The starting design is an 81-residue minibinder that rests mainly through its fifth helix on the death domain of human interleukin-1 receptor-associated kinase-like 2. All structures and outcomes described here are computed predictions, and none is an experimental measurement.

Target sequence: LDDLCRNMDALSEWDWMEFASYVITDLTQLRKIKSMERVQGVSITRELLWWWGMRQATVQQLVDLLCRLELYRAAQIILNWK

Starting design: MSARELRRLLERLASEPASRRALRAAKGAGSLEEVEAVADPPLREVIRSVKHDSPRMQILAAMFVDDVIDEYEERERRAAN

The two are predicted to dock like this:
């Protein structure tokens, strides 16, 4: 998980926002998560994925979305999980 | 409209002082209606285009308003040394 978060946190803000827009349909919640990037030690990808998992998202849905957006390195990190 | 096209339009607006002021006033808006309320004519046209697009693109536009202004201000801080 840390490798995935490190990879995706390094995306441009534009690419990260495009990914997040498929995950969260609530502007207020998305802004809340994004604002955490200023907090030391916080990964906004981890927060986003934790929120999405609370809404019963599956690992397969995550892989499918990453591939759809051509984020293949991130998808490969997940597929390498044991 | 694609997310890349939207990004390009907003970046262009941020390079112009009047539109940049409008974008700064729109930062943190809770809806596109709030963005439109403070928009100058060029930004308002972008918002109208997005309103005819998917709900995802509408959310993305509001987030990109915040992001384009943050990037401009960060660039200005770095250029200051």
């Amino acid at each position: 998980l840390d490798d995935l978060c490190r990879n995706m946190d390094a995306l441009s803000e534009w690419d990260w926002m495009e990914f997040a827009s498929y995950v969260i349909t609530d502007l207020t919640q998305l802004r809340k998560i994004k604002s955490m990037e200023r907090v030391q030690g916080v990964s906004i990808t981890r927060e986003l994925l934790w929120w999405w998992g609370m809404r019963q998202a599956t690992v397969q849905q995550l892989v499918d979305l990453l591939c759809r957006l051509e984020l293949y390195r991130a998808a490969q990190i997940i597929l390498n999980w044991k | 409209m694609s997310a890349r096209e939207l990004r390009r339009l907003l970046e262009r607006l941020a390079s112009e002082p009047a539109s940049r002021r409008a974008l700064r006033a729109a930062k943190g808006a809770g809806s596109l209606e709030e963005v439109e309320a403070v928009a100058d004519p060029p930004l308002r046209e972008v918002i109208r285009s997005v309103k005819h697009d998917s709900p995802r693109m509408q959310i993305l536009a509001a987030m990109f308003v915040d992001d384009v202004i943050d990037e401009y201000e960060e660039r200005e801080r770095r250029a200051a040394n």

At one end of the site, target Trp14 is surrounded by binder Arg7, Glu11, Phe64, Val68 and Glu71, while binder Asp67 lies close to the similarly charged target Glu13. In the middle, binder Leu60, Met63 and Phe64 cover target Met17, and binder Asp66 forms a salt bridge with target Arg31. At the other end, binder Arg56 hydrogen-bonds to target Ser21 and Tyr22, and binder Ile59 leans on Thr25 in a target loop. Each step makes substitutions in the binder and is compared with the running best.

Step 1 changes arginine 56 to proline, isoleucine 59 to arginine and aspartate 67 to isoleucine. The variant ranks higher and becomes the running best. Pro56 still touches target Tyr22 but gives up the hydrogen bonds, while Arg59 bonds to the target backbone at Ser21 and Ile24. Ile67 removes a negative charge beside target Glu13 and extends nonpolar contact to Trp14 and Met17. That exchange looks favorable, but this step cannot apportion credit among the three substitutions.

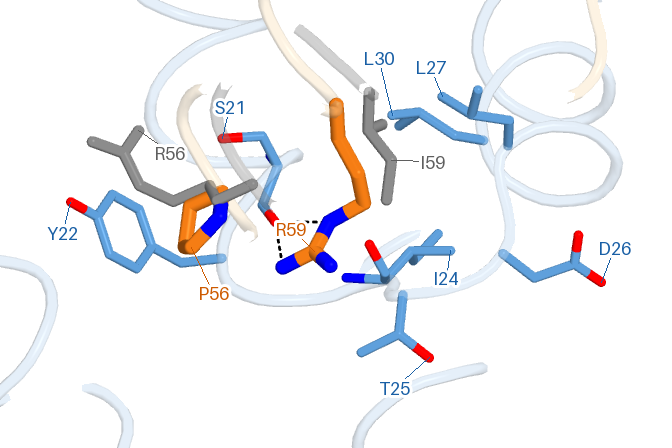
Isoleucine 59 to arginine and arginine 56 to proline near target Ser21, Tyr22, Ile24 and Thr25, with old side chains gray, new ones orange and target residues blue. Here and below, any dashes link polar atoms that lie close in one sampled model; the discussion ignores those that don't recur across predictions.

Step 2 changes arginine 7 to isoleucine, glycine 28 to aspartate and leucine 60 to methionine, and ranks far lower. Previously, Arg7 in the first helix lay against target Trp14, the loop residue Gly28 made a backbone hydrogen bond to target Arg31, and Leu60 touched target Met17, Glu18 and Ser21. The variant cannot be placed reliably on the target, so the responsible substitution is unknown.

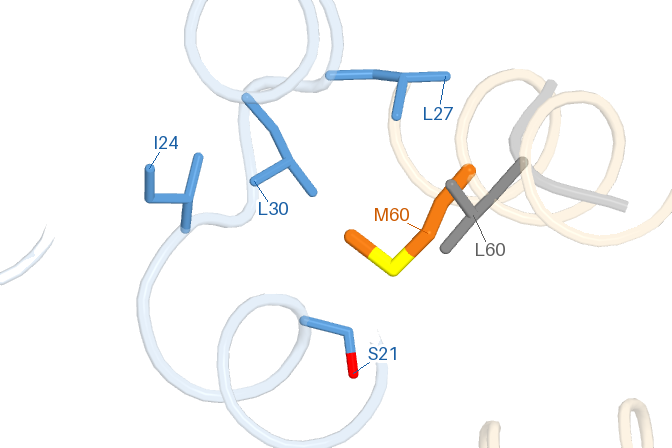
Leucine 60 to methionine near target Ser21, Ile24, Leu27 and Leu30, with the old binder overlaid on the new pose.

In step 3, valine 68 to alanine leaves the ranking about the same. Val68, on the fifth helix, sits against target Trp14, whereas the shorter alanine only grazes it. This contact appears to contribute little, and the running best keeps valine.

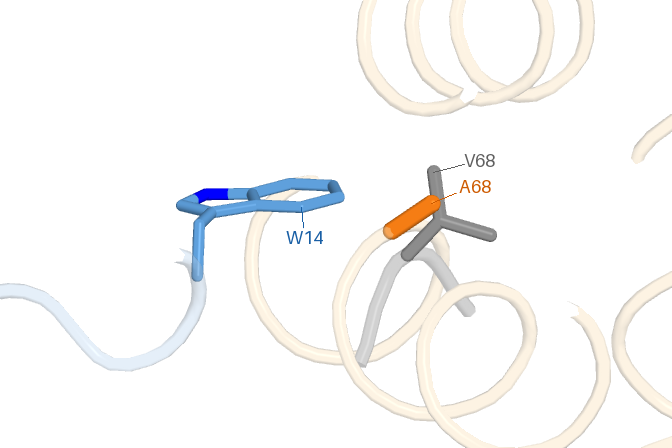
Valine 68 to alanine beside target Trp14.

Step 4, arginine 59 to tryptophan, underperforms in silico by a wide margin. Arg59 bonded to the target backbone at Ser21 and Ile24 and lay along Thr25 and Leu27, but with tryptophan no dependable arrangement of the complex emerges. A rigid double ring may fit poorly beside this target loop, where a flexible side chain can adapt.

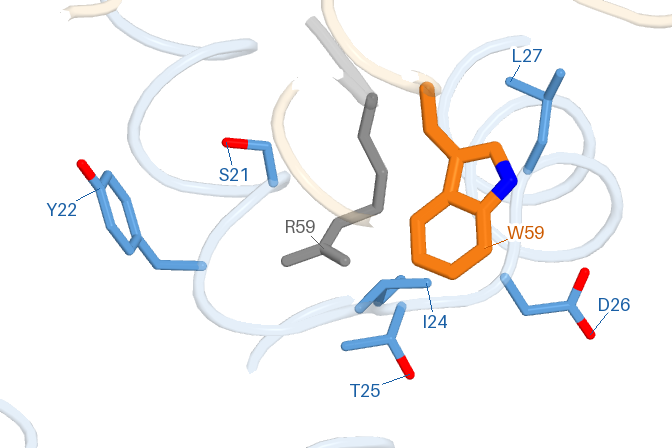
Arginine 59 to tryptophan near target Ser21, Ile24, Thr25 and Leu27.

Step 5 changes valine 68 to methionine and ranks roughly level with the running best, which stands. Methionine meets target Trp14 as valine did, and binder Glu71 no longer sits close to the like charge of target Glu13, without evident benefit. Position 68 seems to tolerate both shorter and longer nonpolar side chains.

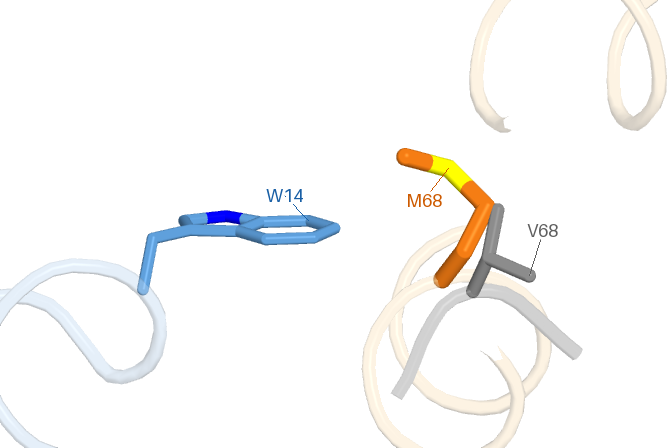
Valine 68 to methionine beside target Trp14.

Step 6 combines leucine 60 to arginine, methionine 63 to glutamate and isoleucine 67 to arginine. It ranks far lower, and the binder's position becomes uncertain. The replaced residues formed a nonpolar stripe along the fifth helix, all touching target Met17, with Met63 also reaching target Leu27 and Leu30. Burying charges against such a surface probably costs too much in lost hydration, although the individual effects are not separated.

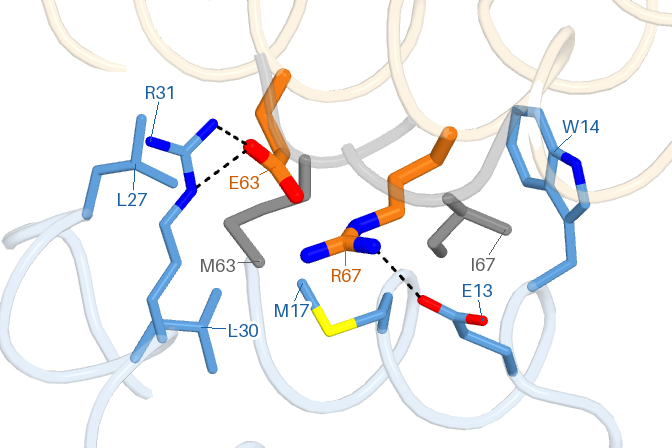
Methionine 63 to glutamate and isoleucine 67 to arginine near target Glu13, Trp14, Met17 and Arg31.

With phenylalanine 64 to tyrosine, step 7 outperforms the running best in silico and is carried forward. The ring stays against target Trp14 and Met17, and the residue gains a hydrogen bond to the Trp14 backbone. Because tyrosine differs only by a hydroxyl, the likely benefit is a polar anchor added without sacrificing aromatic contact.

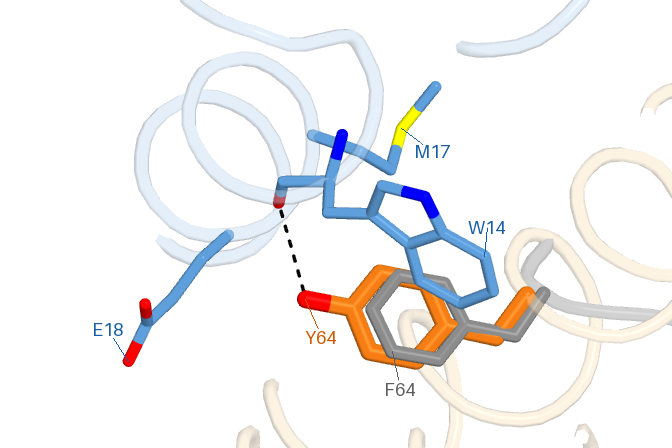
Phenylalanine 64 to tyrosine beside target Trp14, Met17 and Glu18.

Step 8 changes glycine 28 to tyrosine, glycine 30 to phenylalanine and proline 56 to phenylalanine. The ranking hardly moves, and none is kept. In the binder loop, Tyr28 only brushes target Arg31, as glycine did, while Phe30 makes fuller contact with it. Phe56 reaches target Ser21 as well as Tyr22. These gains may be offset elsewhere, since binder Arg59 loses its bond to target Ile24 and binder Leu60 withdraws from target Glu18 and Ser21.

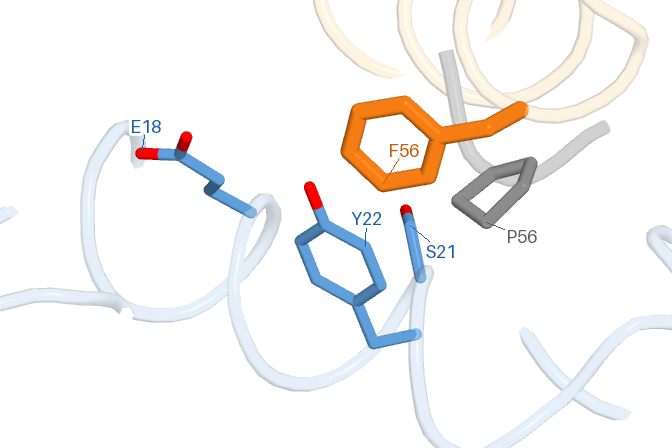
Proline 56 to phenylalanine near target Glu18, Ser21 and Tyr22.

In step 9, tyrosine 64 to valine ranks far lower. Tyr64 covered target Trp14 and Met17 and bonded to the Trp14 backbone, whereas the valine variant has no trustworthy placement. Valine lacks the reach of either phenylalanine or tyrosine and is less suited to a helix, so the result suggests that the ring is an important support for the interface.

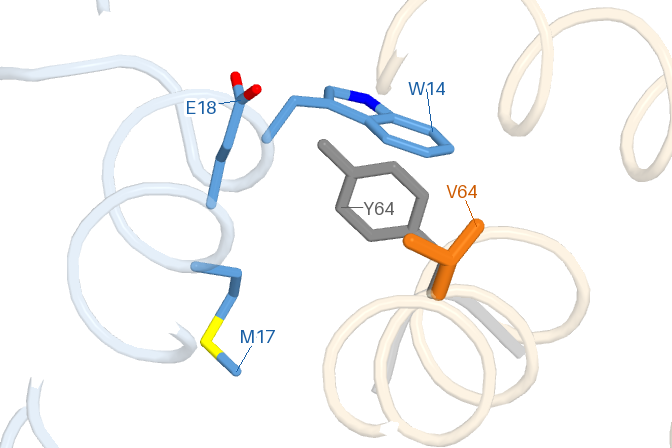
Tyrosine 64 to valine beside target Trp14, Met17 and Glu18.

Step 10 changes isoleucine 67 to tryptophan and underperforms in silico. Both side chains touch target Glu13, Trp14 and Met17. Contacts appear elsewhere, including a salt bridge from binder Asp70 to target Arg38, but binder Glu71 loses its hydrogen bond to target Trp14 and binder Leu60 leaves target Ser21. The larger ring may shift the helix into a less favorable fit, and isoleucine stays.

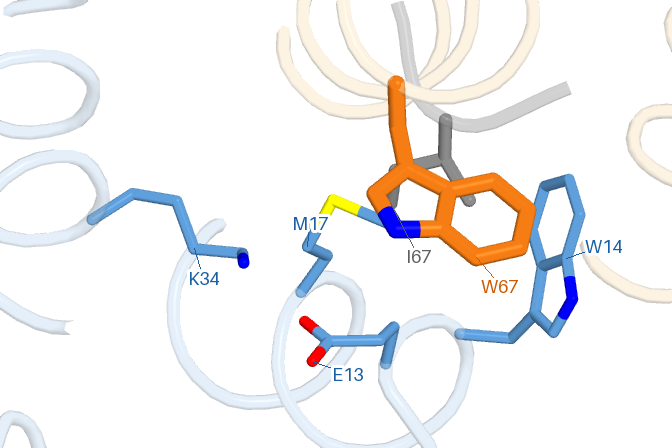
Isoleucine 67 to tryptophan near target Glu13, Trp14, Met17 and Lys34.

Step 11, alanine 29 to tyrosine, probably ranks lower and is not adopted. This binder loop position makes a backbone hydrogen bond to target Arg31 with either side chain, so the contacts do not explain the apparent decline.

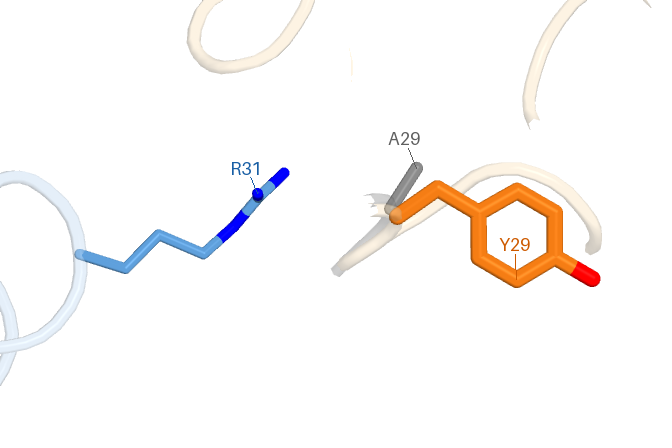
Alanine 29 to tyrosine beside target Arg31.

Step 12 changes proline 56 to arginine, the starting residue. It ranks higher and becomes the running best. Where proline touched only target Tyr22, arginine lies against both Ser21 and Tyr22 and hydrogen-bonds to them. Binder Met63 also regains target Lys34, while binder Leu60 loses target Glu18. A long hydrogen-bond donor plausibly suits this hydroxyl-bearing patch better than proline or phenylalanine, whose side chains cannot make such bonds.

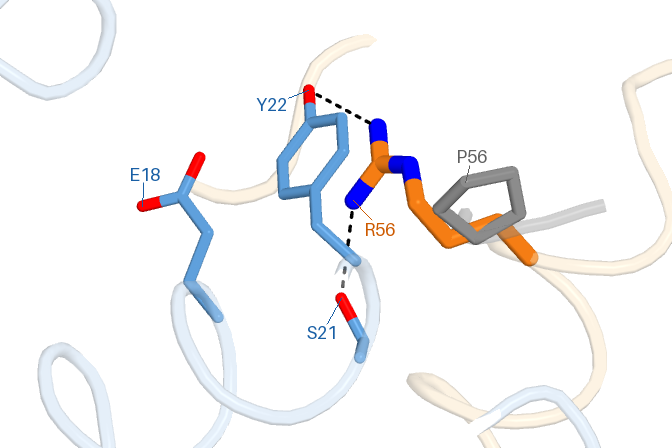
Proline 56 to arginine near target Glu18, Ser21 and Tyr22.

Step 13 changes arginine 59 to tryptophan, now alongside Arg56 and Tyr64, and ranks far lower. Tryptophan spreads across target Met17, Ala20, Ser21, Ile24, Thr25, Leu27 and Leu30. It keeps arginine's hydrogen bond to the Thr25 backbone but not those to Ser21 and Ile24. Binder Ala62 also parts from target Leu27, and binder Met63 from target Lys34. The ring may wedge its neighbors away, so broader contact at one position need not improve the whole interface.

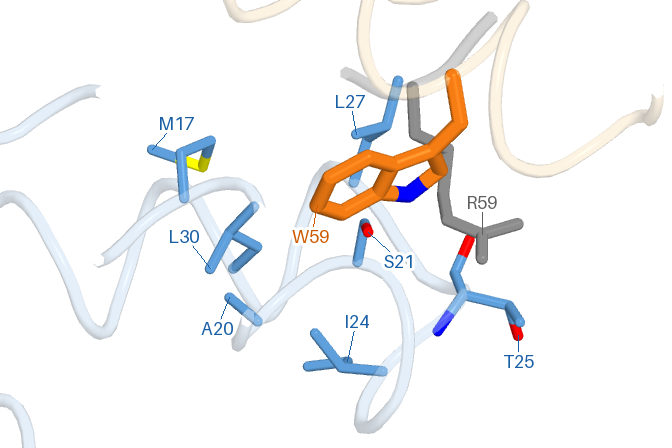
Arginine 59 to tryptophan among target Met17, Ala20, Ser21, Ile24, Thr25, Leu27 and Leu30.

In step 14, arginine 59 to isoleucine ranks slightly higher, returning the starting residue to the running best. Isoleucine keeps the contact with target Thr25 but makes none of arginine's bonds to the backbone of Ser21, Ile24 and Thr25. The contacts alone do not explain the gain. Those bonds may barely repay the cost of immobilizing arginine and removing water from its charge.

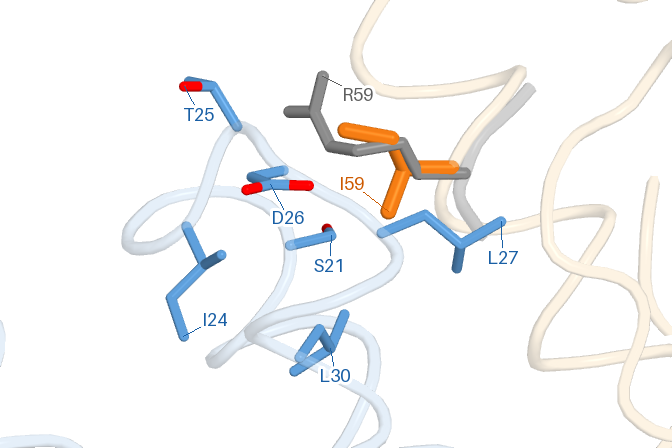
Arginine 59 to isoleucine near target Ser21, Ile24, Thr25 and Leu27.

Step 15 combines glutamate 16 to aspartate, isoleucine 59 to arginine and valine 68 to alanine. It ranks about the same, leaving the running best in place. Binder position 16 lies in a loop and has no lasting target contact with either residue. Arg59 recovers its bonds to the target backbone, Ala68 still meets target Trp14, and binder Leu60 loses target Ser21. The result agrees with the small or negligible effects of the latter two substitutions on their own.

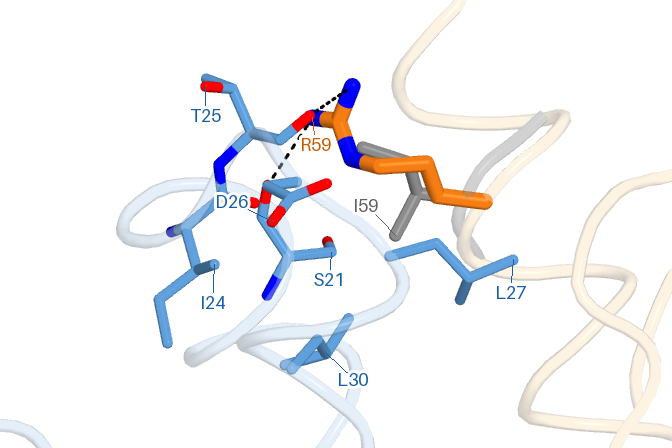
Isoleucine 59 to arginine near target Ser21, Ile24 and Thr25.

With isoleucine 59 to tyrosine, step 16 ranks lower and is set aside. Tyrosine rests on target Thr25 just as isoleucine does, so no lost contact accounts for the drop. Together with the tryptophan results, it suggests that bulky aromatic rings are poorly accommodated beside this target loop.

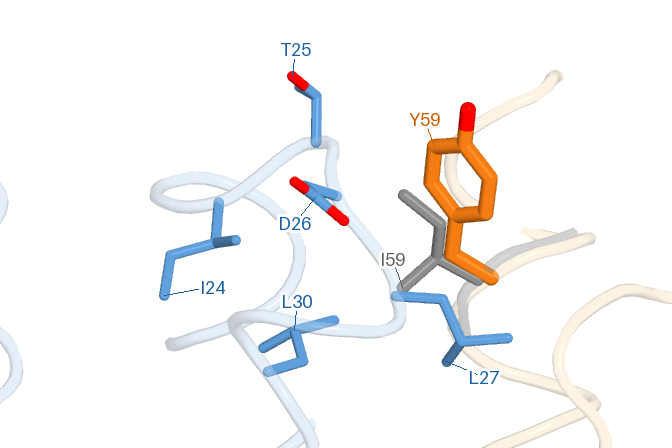
Isoleucine 59 to tyrosine near target Ile24, Thr25, Asp26 and Leu27.

Step 17 changes tyrosine 72 to phenylalanine, with essentially no change in rank. Although this position is on the fifth helix, neither residue consistently reaches the target. The hydroxyl appears unimportant to the interface, and tyrosine is retained.

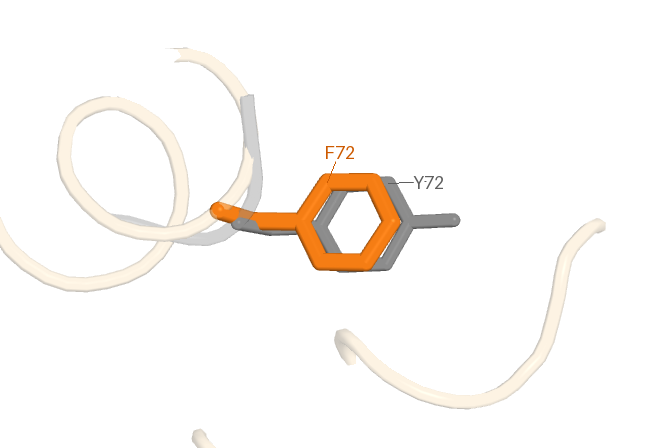
Tyrosine 72 to phenylalanine, with no target residue near enough to be drawn.

The best design overall is the one from step 14: MSARELRRLLERLASEPASRRALRAAKGAGSLEEVEAVADPPLREVIRSVKHDSPRMQILAAMYVDIVIDEYEERERRAAN

It ranks far higher than the starting design, and its interface is predicted with confidence. Because positions 56 and 59 have reverted, it differs only by phenylalanine 64 to tyrosine and aspartate 67 to isoleucine. Step 7 isolates the benefit of Tyr64. That of Ile67 is an inference, since it is never introduced alone, but reversing each of its companion substitutions raises the ranking.

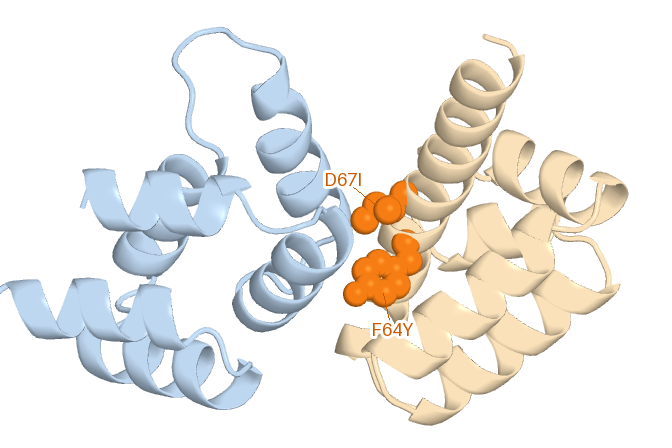
The final complex, with the target pale blue, the binder pale orange and side chains that differ from the start shown as orange spheres.

For this target, the predictions favor a helix that lays a nonpolar face across target Trp14, Met17, Leu27 and Leu30. Binder Leu60, Met63, Tyr64 and Ile67 form that face. Position 64 does best with an aromatic ring that can also bond to the target backbone, and position 67 with a medium-sized, uncharged side chain beside target Glu13. Polar contacts border this core: arginine is favored at binder position 56, opposite target Ser21 and Tyr22. Binder Asp66 pairs with target Arg31 and binder Glu71 bonds to target Trp14, although neither is varied. Position 59 slightly prefers isoleucine to arginine, while positions 68 and 72 tolerate the substitutions tried. The predictions disfavor aromatic rings at 59, tryptophan at 67, valine in place of the ring at 64, and charges introduced together at 60, 63 and 67.